# Shaping a nanobody against the toxin RelE

Picture a glutamate on the side of a helix, its negative charge just a turn away from a patch of leucine, isoleucine and alanine. That is our site on the bacterial toxin RelE, and we approach it with a nanobody of 119 residues.

The target sequence: MKPTRRHKQFKKHFKIRIVPNKKLILQFQECLILFKAGHRGYLLNDHALTGKLAGKRAFSVAGNIRVVYEETEDVITFLDIGSHNQVYR

The starting nanobody: QVQLVESGGGLVQAGGSLRLSCAASGITDDIAFLGWYRQAPGKERELVAGITLIRGRAYYADSVKGRFTISRDNAKNTVYLQMNSLKPEDTAVYYCAALGRTVKLEFYWGQGTQVTVSS

Co-folded model of the target and the binder:
């Protein structure tokens, strides 16, 4: 299992955008569990990003909420979390 | 100490069925995920099926969808894998795995049980 870490921006936006909403906390926790278990497909809609974010990936937490992350050979780094418009600008 | 106890492996003819069981005990953290991984000779260990214990979402590898069913006993941190319509390609060591709920999200692994499907 490849280790994960959280970028400063992810931590900041998680606190502002997710923590105030218990439902989003639970949804994120379940998606993180599936992600860590090796699920990268249909339940998470995990996909490569293009353009400005080329080289990065995203998965869905709930409705319009995405996690943006980067995967190297050694580590996965969670870069941002928020609505489509917040994380893709 | 964390213990995962698998049972139900064995030898079966193609087209047959087996049911695997895995019970988790000795865990100091809440369990967030229970699942089955398999490793065939010369291949990497792969997730076969799993279930979250928060909201009960199940995942299946494409190669087993429609043939395998994962279920759990809510009271006992026990997961079952019903394997139907078995194929020789399903031959592998099957490992039970648990993922703890703590921020570390550490995996705990069973010893493995051999499933052999003869043609």

Nothing here is measured in the laboratory: the structures and the effects on binding are all computational predictions. Numbering runs sequentially along each chain, with no antibody scheme.

Our glutamate is the target's Glu30, and its helix continues through Leu32, Ile33, Leu34, Lys36 and Ala37 into a loop bearing His39, Tyr42 and Leu43. At the start, the nanobody's CDR1 lies over Ile33 and Ala37, CDR2 surrounds Glu30 and reaches the loop, and CDR3 covers Leu32, Lys36 and the target's Met1. We compare each candidate with the working design, the best so far.

## 1. Position 105

With L105W, in CDR3, predicted affinity rises. The leucine touches the target's Leu32 and Lys36; tryptophan keeps both and adds Ile33. Its broad ring probably covers more of this greasy surface, which includes the hydrocarbon stem of the lysine. The nanobody's Tyr59 also picks up Leu34, and its Leu99 picks up Ala37. This becomes the working design.

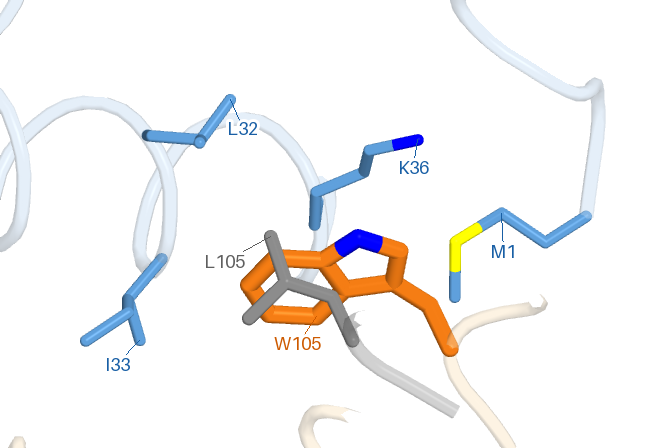
L105W beside the target's Met1, Leu32, Ile33 and Lys36, with the old side chain gray, the new one orange and target residues blue. Each close-up shows one of several predicted models, with close polar atoms joined by dashes; a bond that most other predictions lack is treated as absent in the text.

## 2. Positions 33, 58 and 99

Together, F33W, A58L and L99Y make a far poorer predicted binder. In the working design, Phe33 rests on the target's Ile33 and Ala37, Leu99 rests on Lys36 and Ala37, and Ala58 has no stable contact. The candidate has no reliable bound arrangement. All three side chains grow, so crowding is plausible, but we cannot single one out. We keep none.

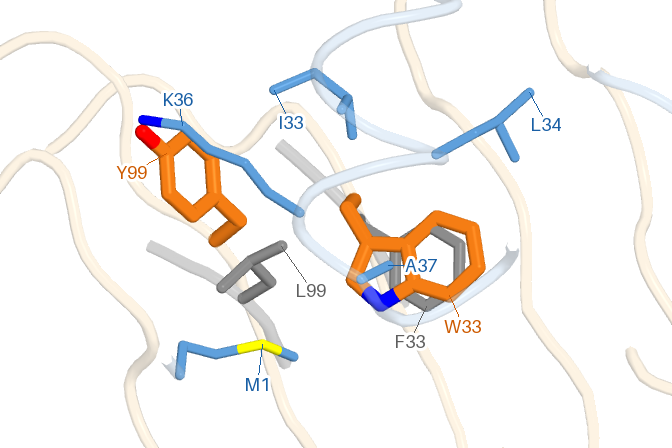
F33W and L99Y with the target's Met1, Ile33, Leu34, Lys36 and Ala37.

## 3. Positions 33, 54 and 57

The combination F33L, I54L and R57P is predicted to impair binding severely. Beforehand, the nanobody's Phe33 and Ile54 share the target's Ile33, while Arg57 only grazes Glu30. Afterwards, the model cannot place the nanobody with confidence. Proline restricts the backbone and might distort CDR2, though the other mutations could contribute. The working design stands.

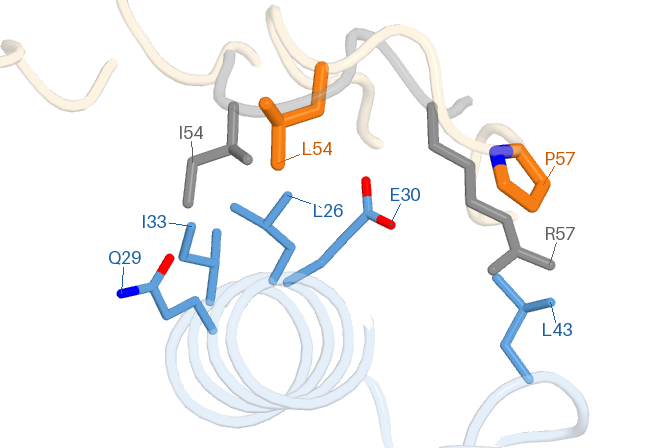
I54L and R57P, overlaid on the earlier pose, near the target's Gln29, Glu30, Ile33 and Leu43.

## 4. Positions 55 and 59

R55S with Y59H, both in CDR2, outperforms the working design in silico. Arg55 gives up a salt bridge to the target's Glu30, and serine supplies a hydrogen bond instead. His59 keeps the tyrosine's contacts with Leu34 and Leu43, adds the target's His39, and also hydrogen-bonds to Glu30. Elsewhere, the nanobody's Thr52 gains Ile33 and its Lys65 loses Tyr42.

Short polar groups may suit this carboxylate as well as a long, flexible arginine does, although the credit belongs to the pair. We carry both forward.

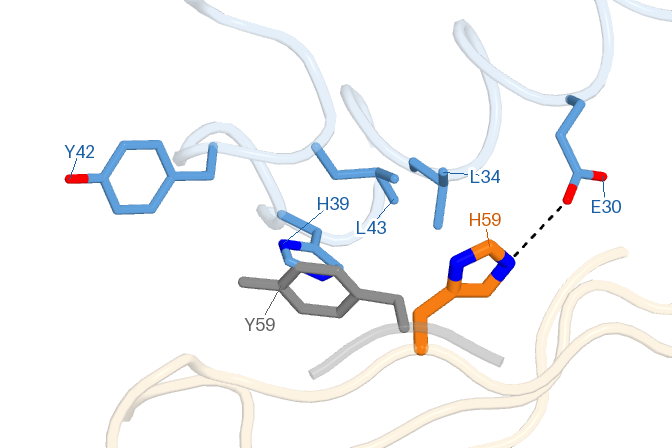
Y59H among the target's Glu30, Leu34, His39, Tyr42 and Leu43.

## 5. Positions 32 and 100

A32K and G100R together are predicted to be beneficial. In CDR1, Lys32 lies against the target's Ile33, as the alanine does. In CDR3, neither glycine nor arginine at 100 holds a steady contact. The new neighbours are the nanobody's Arg101 and the target's Arg6, whose like charges should repel. The contacts do not explain this gain, but both mutations join the working design.

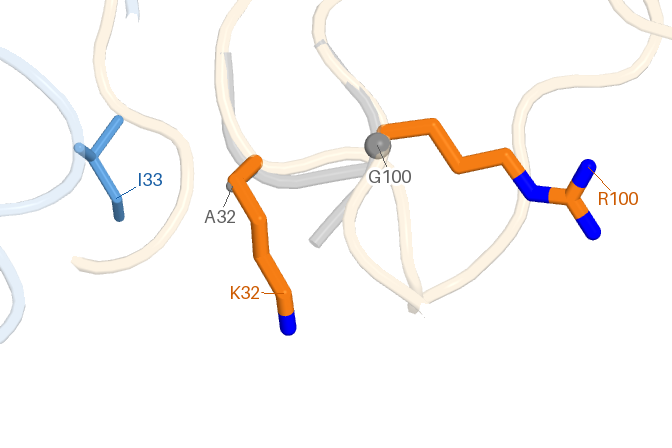
A32K and G100R, shown with the target's Ile33.

## 6. Position 52

T52V is predicted to be neutral. Valine has nearly the shape of threonine, with a methyl replacing the hydroxyl, so it still touches the target's Glu30, Ile33 and Leu34 but cannot hydrogen-bond to Glu30. The nanobody's Ile54 also slips away from Leu26, Gln29 and Glu30. That hydrogen bond seems dispensable, perhaps because the carboxylate has other partners. Threonine stays in the working design.

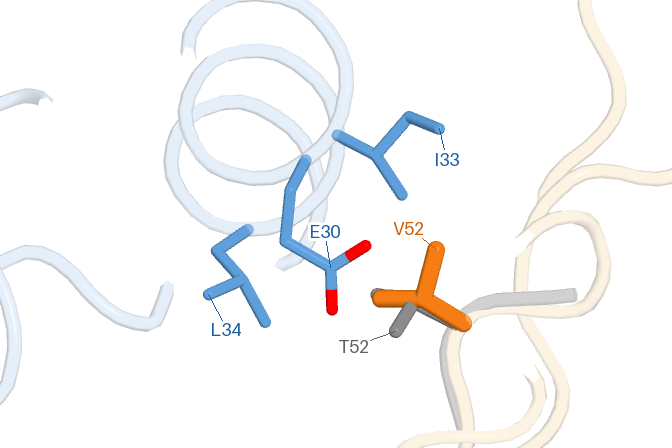
T52V against the target's Glu30, Ile33 and Leu34.

## 7. Positions 31, 59 and 104

Predicted affinity hardly moves with I31T, H59Y and K104E. Nanobody positions 31 and 104 have no lasting target contact before or after. Tyr59, like histidine, hydrogen-bonds to the target's Glu30 and touches Leu34 and Leu43, though it loses His39. Either ring appears acceptable here, unless the other mutations mask a difference. We adopt none of them.

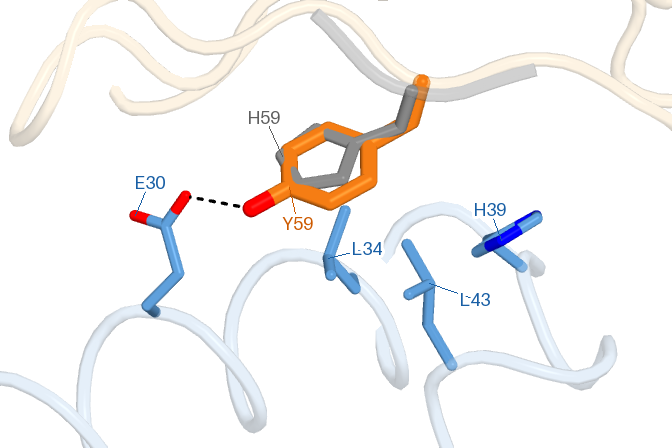
H59Y with the target's Glu30, Leu34, His39 and Leu43.

## 8. Positions 33, 54 and 105

A candidate carrying F33L, I54L and W105Y underperforms badly in silico. Leu33 keeps the target's Ile33 but loses Ala37. Leu54 holds Gln29 and Glu30 while releasing Leu26 and Ile33. Tyr105 retains the tryptophan's contacts with Met1, Leu32 and Lys36, but it too falls short of Ile33. Uncovering that hydrophobic side chain from both CDR2 and CDR3 may account for the drop. We set this candidate aside.

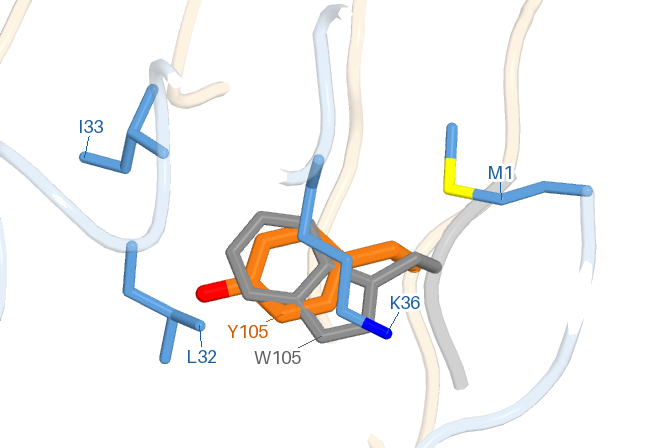
W105Y beside the target's Met1, Leu32, Ile33 and Lys36.

## 9. Position 33

On its own, F33L leaves predicted affinity essentially unchanged. Leucine loses the target's Ala37 but still covers Ile33, so an aromatic ring seems optional here. This also points to I54L, W105Y or an interaction among the mutations as the source of the previous drop. Without a gain, we retain phenylalanine.

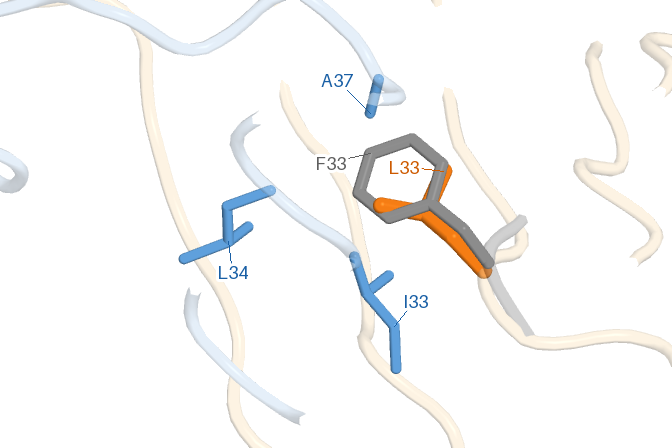
F33L near the target's Ile33, Leu34 and Ala37.

## 10. Positions 33, 52 and 59

Combining F33L, T52V and H59M gives a better predicted binder. Leu33 now touches both Ile33 and Ala37 on the target. Val52 and Met59 give up their predecessors' hydrogen bonds to Glu30, and the methionine lies on Leu34 and His39, releasing Leu43. Meanwhile, the nanobody's Arg57 forms a salt bridge with Glu30 and its Lys65 regains Tyr42, although Ile54 loses contacts.

A reasonable reading is that nonpolar side chains suit the patch around Leu34 while arginine takes care of the charge. F33L and T52V are each neutral alone, which implicates methionine or the combination, but we never see H59M by itself. All three enter the working design.

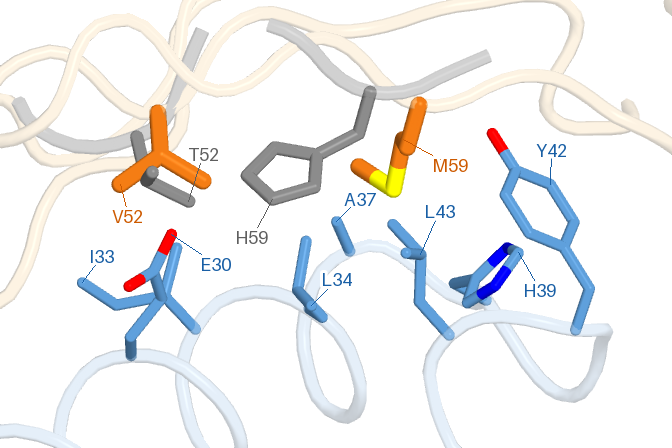
H59M and T52V with the target's Glu30, Ile33, Leu34, His39 and Leu43.

## 11. Positions 32, 33 and 57

With K32G, L33M and R57L, predicted affinity falls steeply. In the working design, Lys32 and Leu33 cover the target's Ile33, and Arg57 pairs with Glu30 while leaning on Leu43. No dependable pose emerges for the candidate. Leucine cannot make that salt bridge, and glycine may loosen CDR1; either could matter. We discard the set.

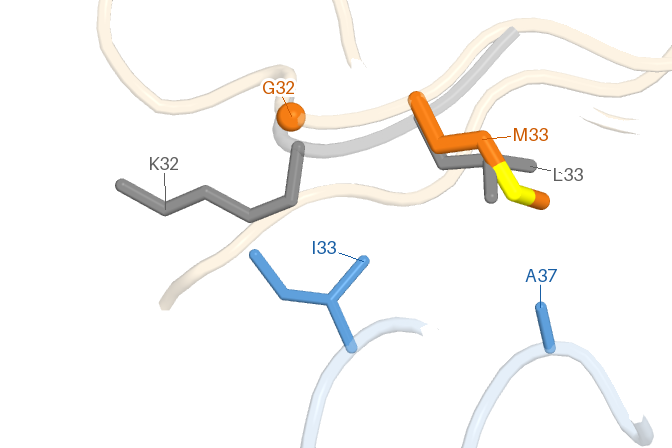
L33M and K32G, overlaid on the earlier pose, with the target's Ile33 and Ala37.

## 12. Positions 99 and 106

The CDR3 pair L99F and E106L is predicted to be strongly deleterious. Phe99 keeps the target's Lys36 and Ala37 and adds Met1, while position 106 loses its faint contact with Met1. The whole nanobody shifts: its Leu33 leaves Ile33 and Ala37, and its framework Tyr37 trades a hydrogen bond to the Ala37 backbone for one to His39. The larger ring may be levering the surfaces apart, though E106L could share the blame. Neither is kept.

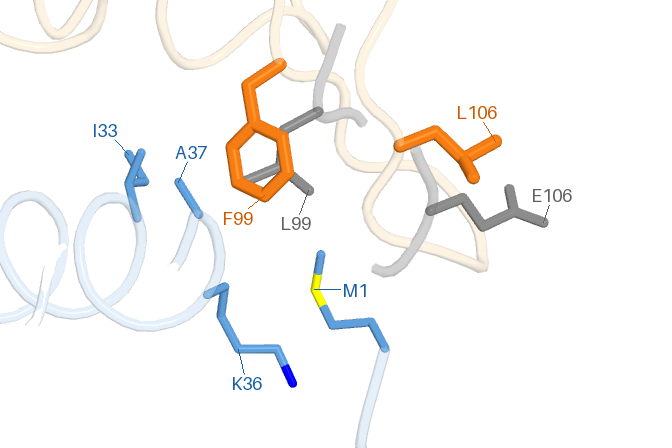
L99F and E106L near the target's Met1, Ile33, Lys36 and Ala37.

## 13. Positions 33 and 107

L33F with F107V performs about level with the working design in silico. Phenylalanine at 33 covers the target's Ile33 and Ala37, just as leucine does. Val107, in CDR3, keeps Met1 but loses Ala37. The nanobody's Leu47 gains Ala37 and Gly38, and its Leu99 gains Met1, which may compensate for the smaller side chain. We stay where we are.

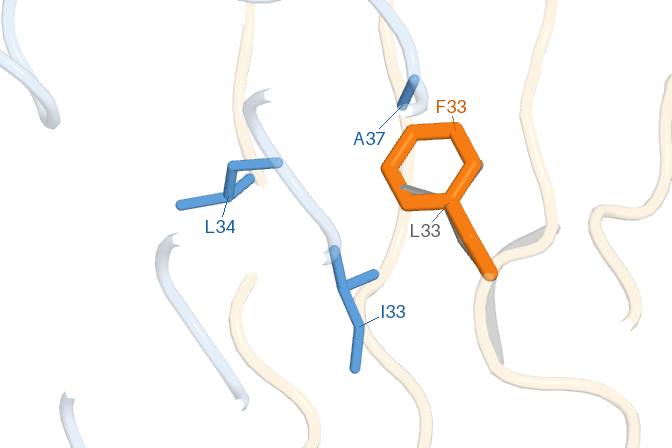
L33F against the target's Ile33, Leu34 and Ala37.

## 14. Positions 52 and 107

V52I plus F107W yields a much poorer predicted binder. Ile52 still meets the target's Glu30 and Leu34 but loses Ile33, while Trp107 reaches only the Met1 and Ala37 that phenylalanine already covers. Elsewhere, the nanobody's Leu33 loses Ala37 and its Lys65 loses Tyr42, although its Tyr37 gains His39. Extra bulk at either position may disturb the fit, and we leave both behind.

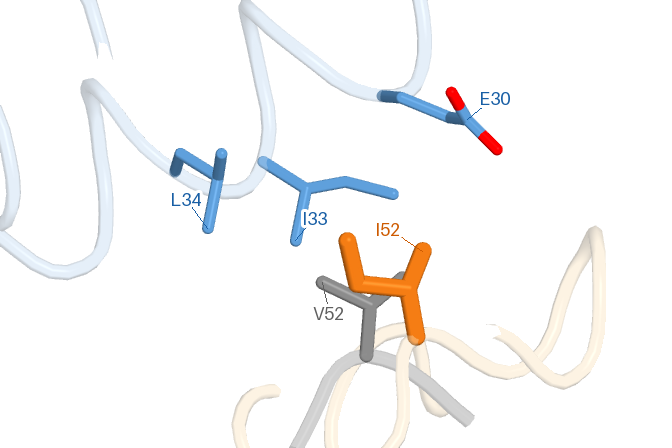
V52I with the target's Glu30, Ile33 and Leu34.

## 15. Position 107

F107Y is predicted to impair binding. Tyrosine keeps the target's Met1 and adds a hydrogen bond to the backbone of Lys36, but loses Ala37. Valine also loses Ala37 in a neutral candidate, so that alone is an unconvincing explanation. Perhaps the hydroxyl costs more to remove from water and accommodate than its new bond repays. Phenylalanine remains.

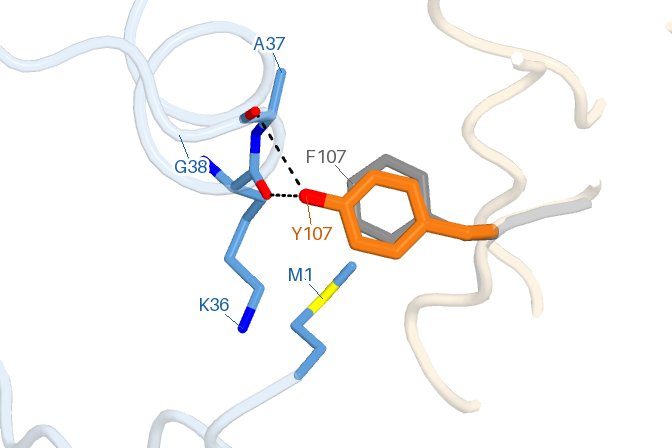
F107Y among the target's Met1, Lys36, Ala37 and Gly38.

## 16. Position 105

Predicted affinity falls sharply with W105G. Tryptophan spans the target's Met1, Leu32, Ile33 and Lys36; with glycine, there is no convincing bound structure. This single mutation removes a broad hydrophobic surface and probably makes CDR3 more flexible. Along with the gain over leucine, it suggests that the ring anchors the loop. We keep tryptophan.

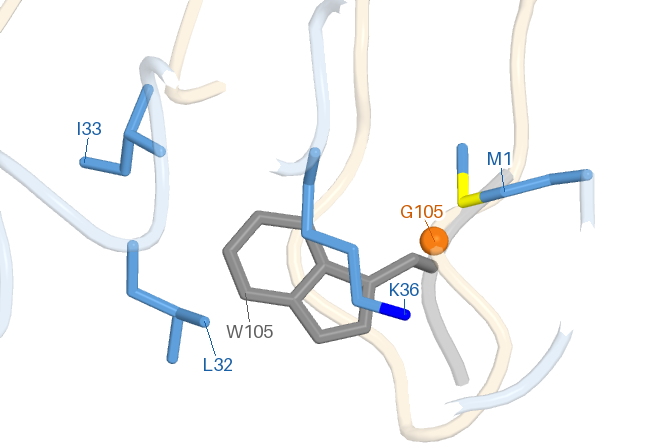
W105G, overlaid on the earlier pose, with the target's Met1, Leu32, Ile33 and Lys36.

## 17. Positions 57 and 58

R57Y with A58G underperforms by a wide margin in silico. The working design's Arg57 makes its salt bridge to the target's Glu30 and touches Leu43, while Ala58 merely brushes Tyr42 and Leu43. The candidate's placement is uncertain. Losing the charge is a plausible cause, as is a looser backbone. Every candidate replacing Arg57 fares badly, but each carries other mutations, so its importance remains an inference. The working design is unchanged.

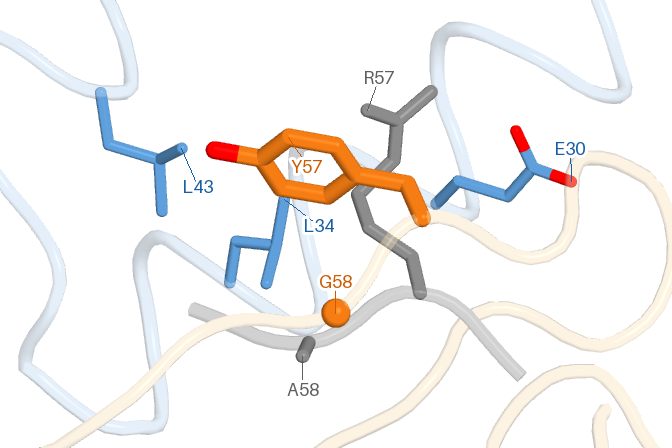
R57Y and A58G near the target's Glu30, Leu34 and Leu43.

## What RelE asks of a binder

Our best design is candidate 10, which differs from the start by A32K, F33L, T52V, R55S, Y59M, G100R and L105W. It is a far better predicted binder, with a confidently modelled interface.

Its sequence: QVQLVESGGGLVQAGGSLRLSCAASGITDDIKLLGWYRQAPGKERELVAGIVLISGRAMYADSVKGRFTISRDNAKNTVYLQMNSLKPEDTAVYYCAALRRTVKWEFYWGQGTQVTVSS

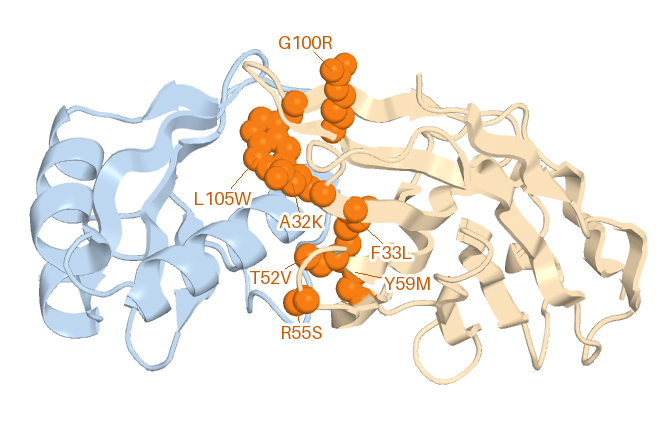
The final complex, with the target pale blue, the nanobody pale orange and the side chains that differ from the start as orange spheres.

The predictions favor a close-fitting hydrophobic cover over the target's helix. The clearest preference is tryptophan at nanobody position 105, lying across Met1, Leu32, Ile33 and Lys36. Around it, they favor leucine or phenylalanine at 33, leucine at 99, and phenylalanine at 107, where valine also appears tolerable. Valine or threonine fits at 52, and methionine at 59 accompanies the best result.

For the target's Glu30, the favored arrangement is a hydrogen bond from the nanobody's Ser55 and a salt bridge from its Arg57. The framework completes the modelled interface, with Tyr37 hydrogen-bonding to the target's Ala37 backbone, Leu47 on His39, and Tyr60 and Lys65 at Tyr42.

The predictions argue against stripping away the ring at 105 or adding a hydroxyl at 107. More tentatively, because these mutations come in groups, they disfavor replacing Arg57, swapping Ile54 for leucine, and adding bulk at 99 or at 52 and 107 together. Above all, they favor keeping the target's Ile33 well covered, and an extra hydrogen bond is no guarantee of better predicted binding.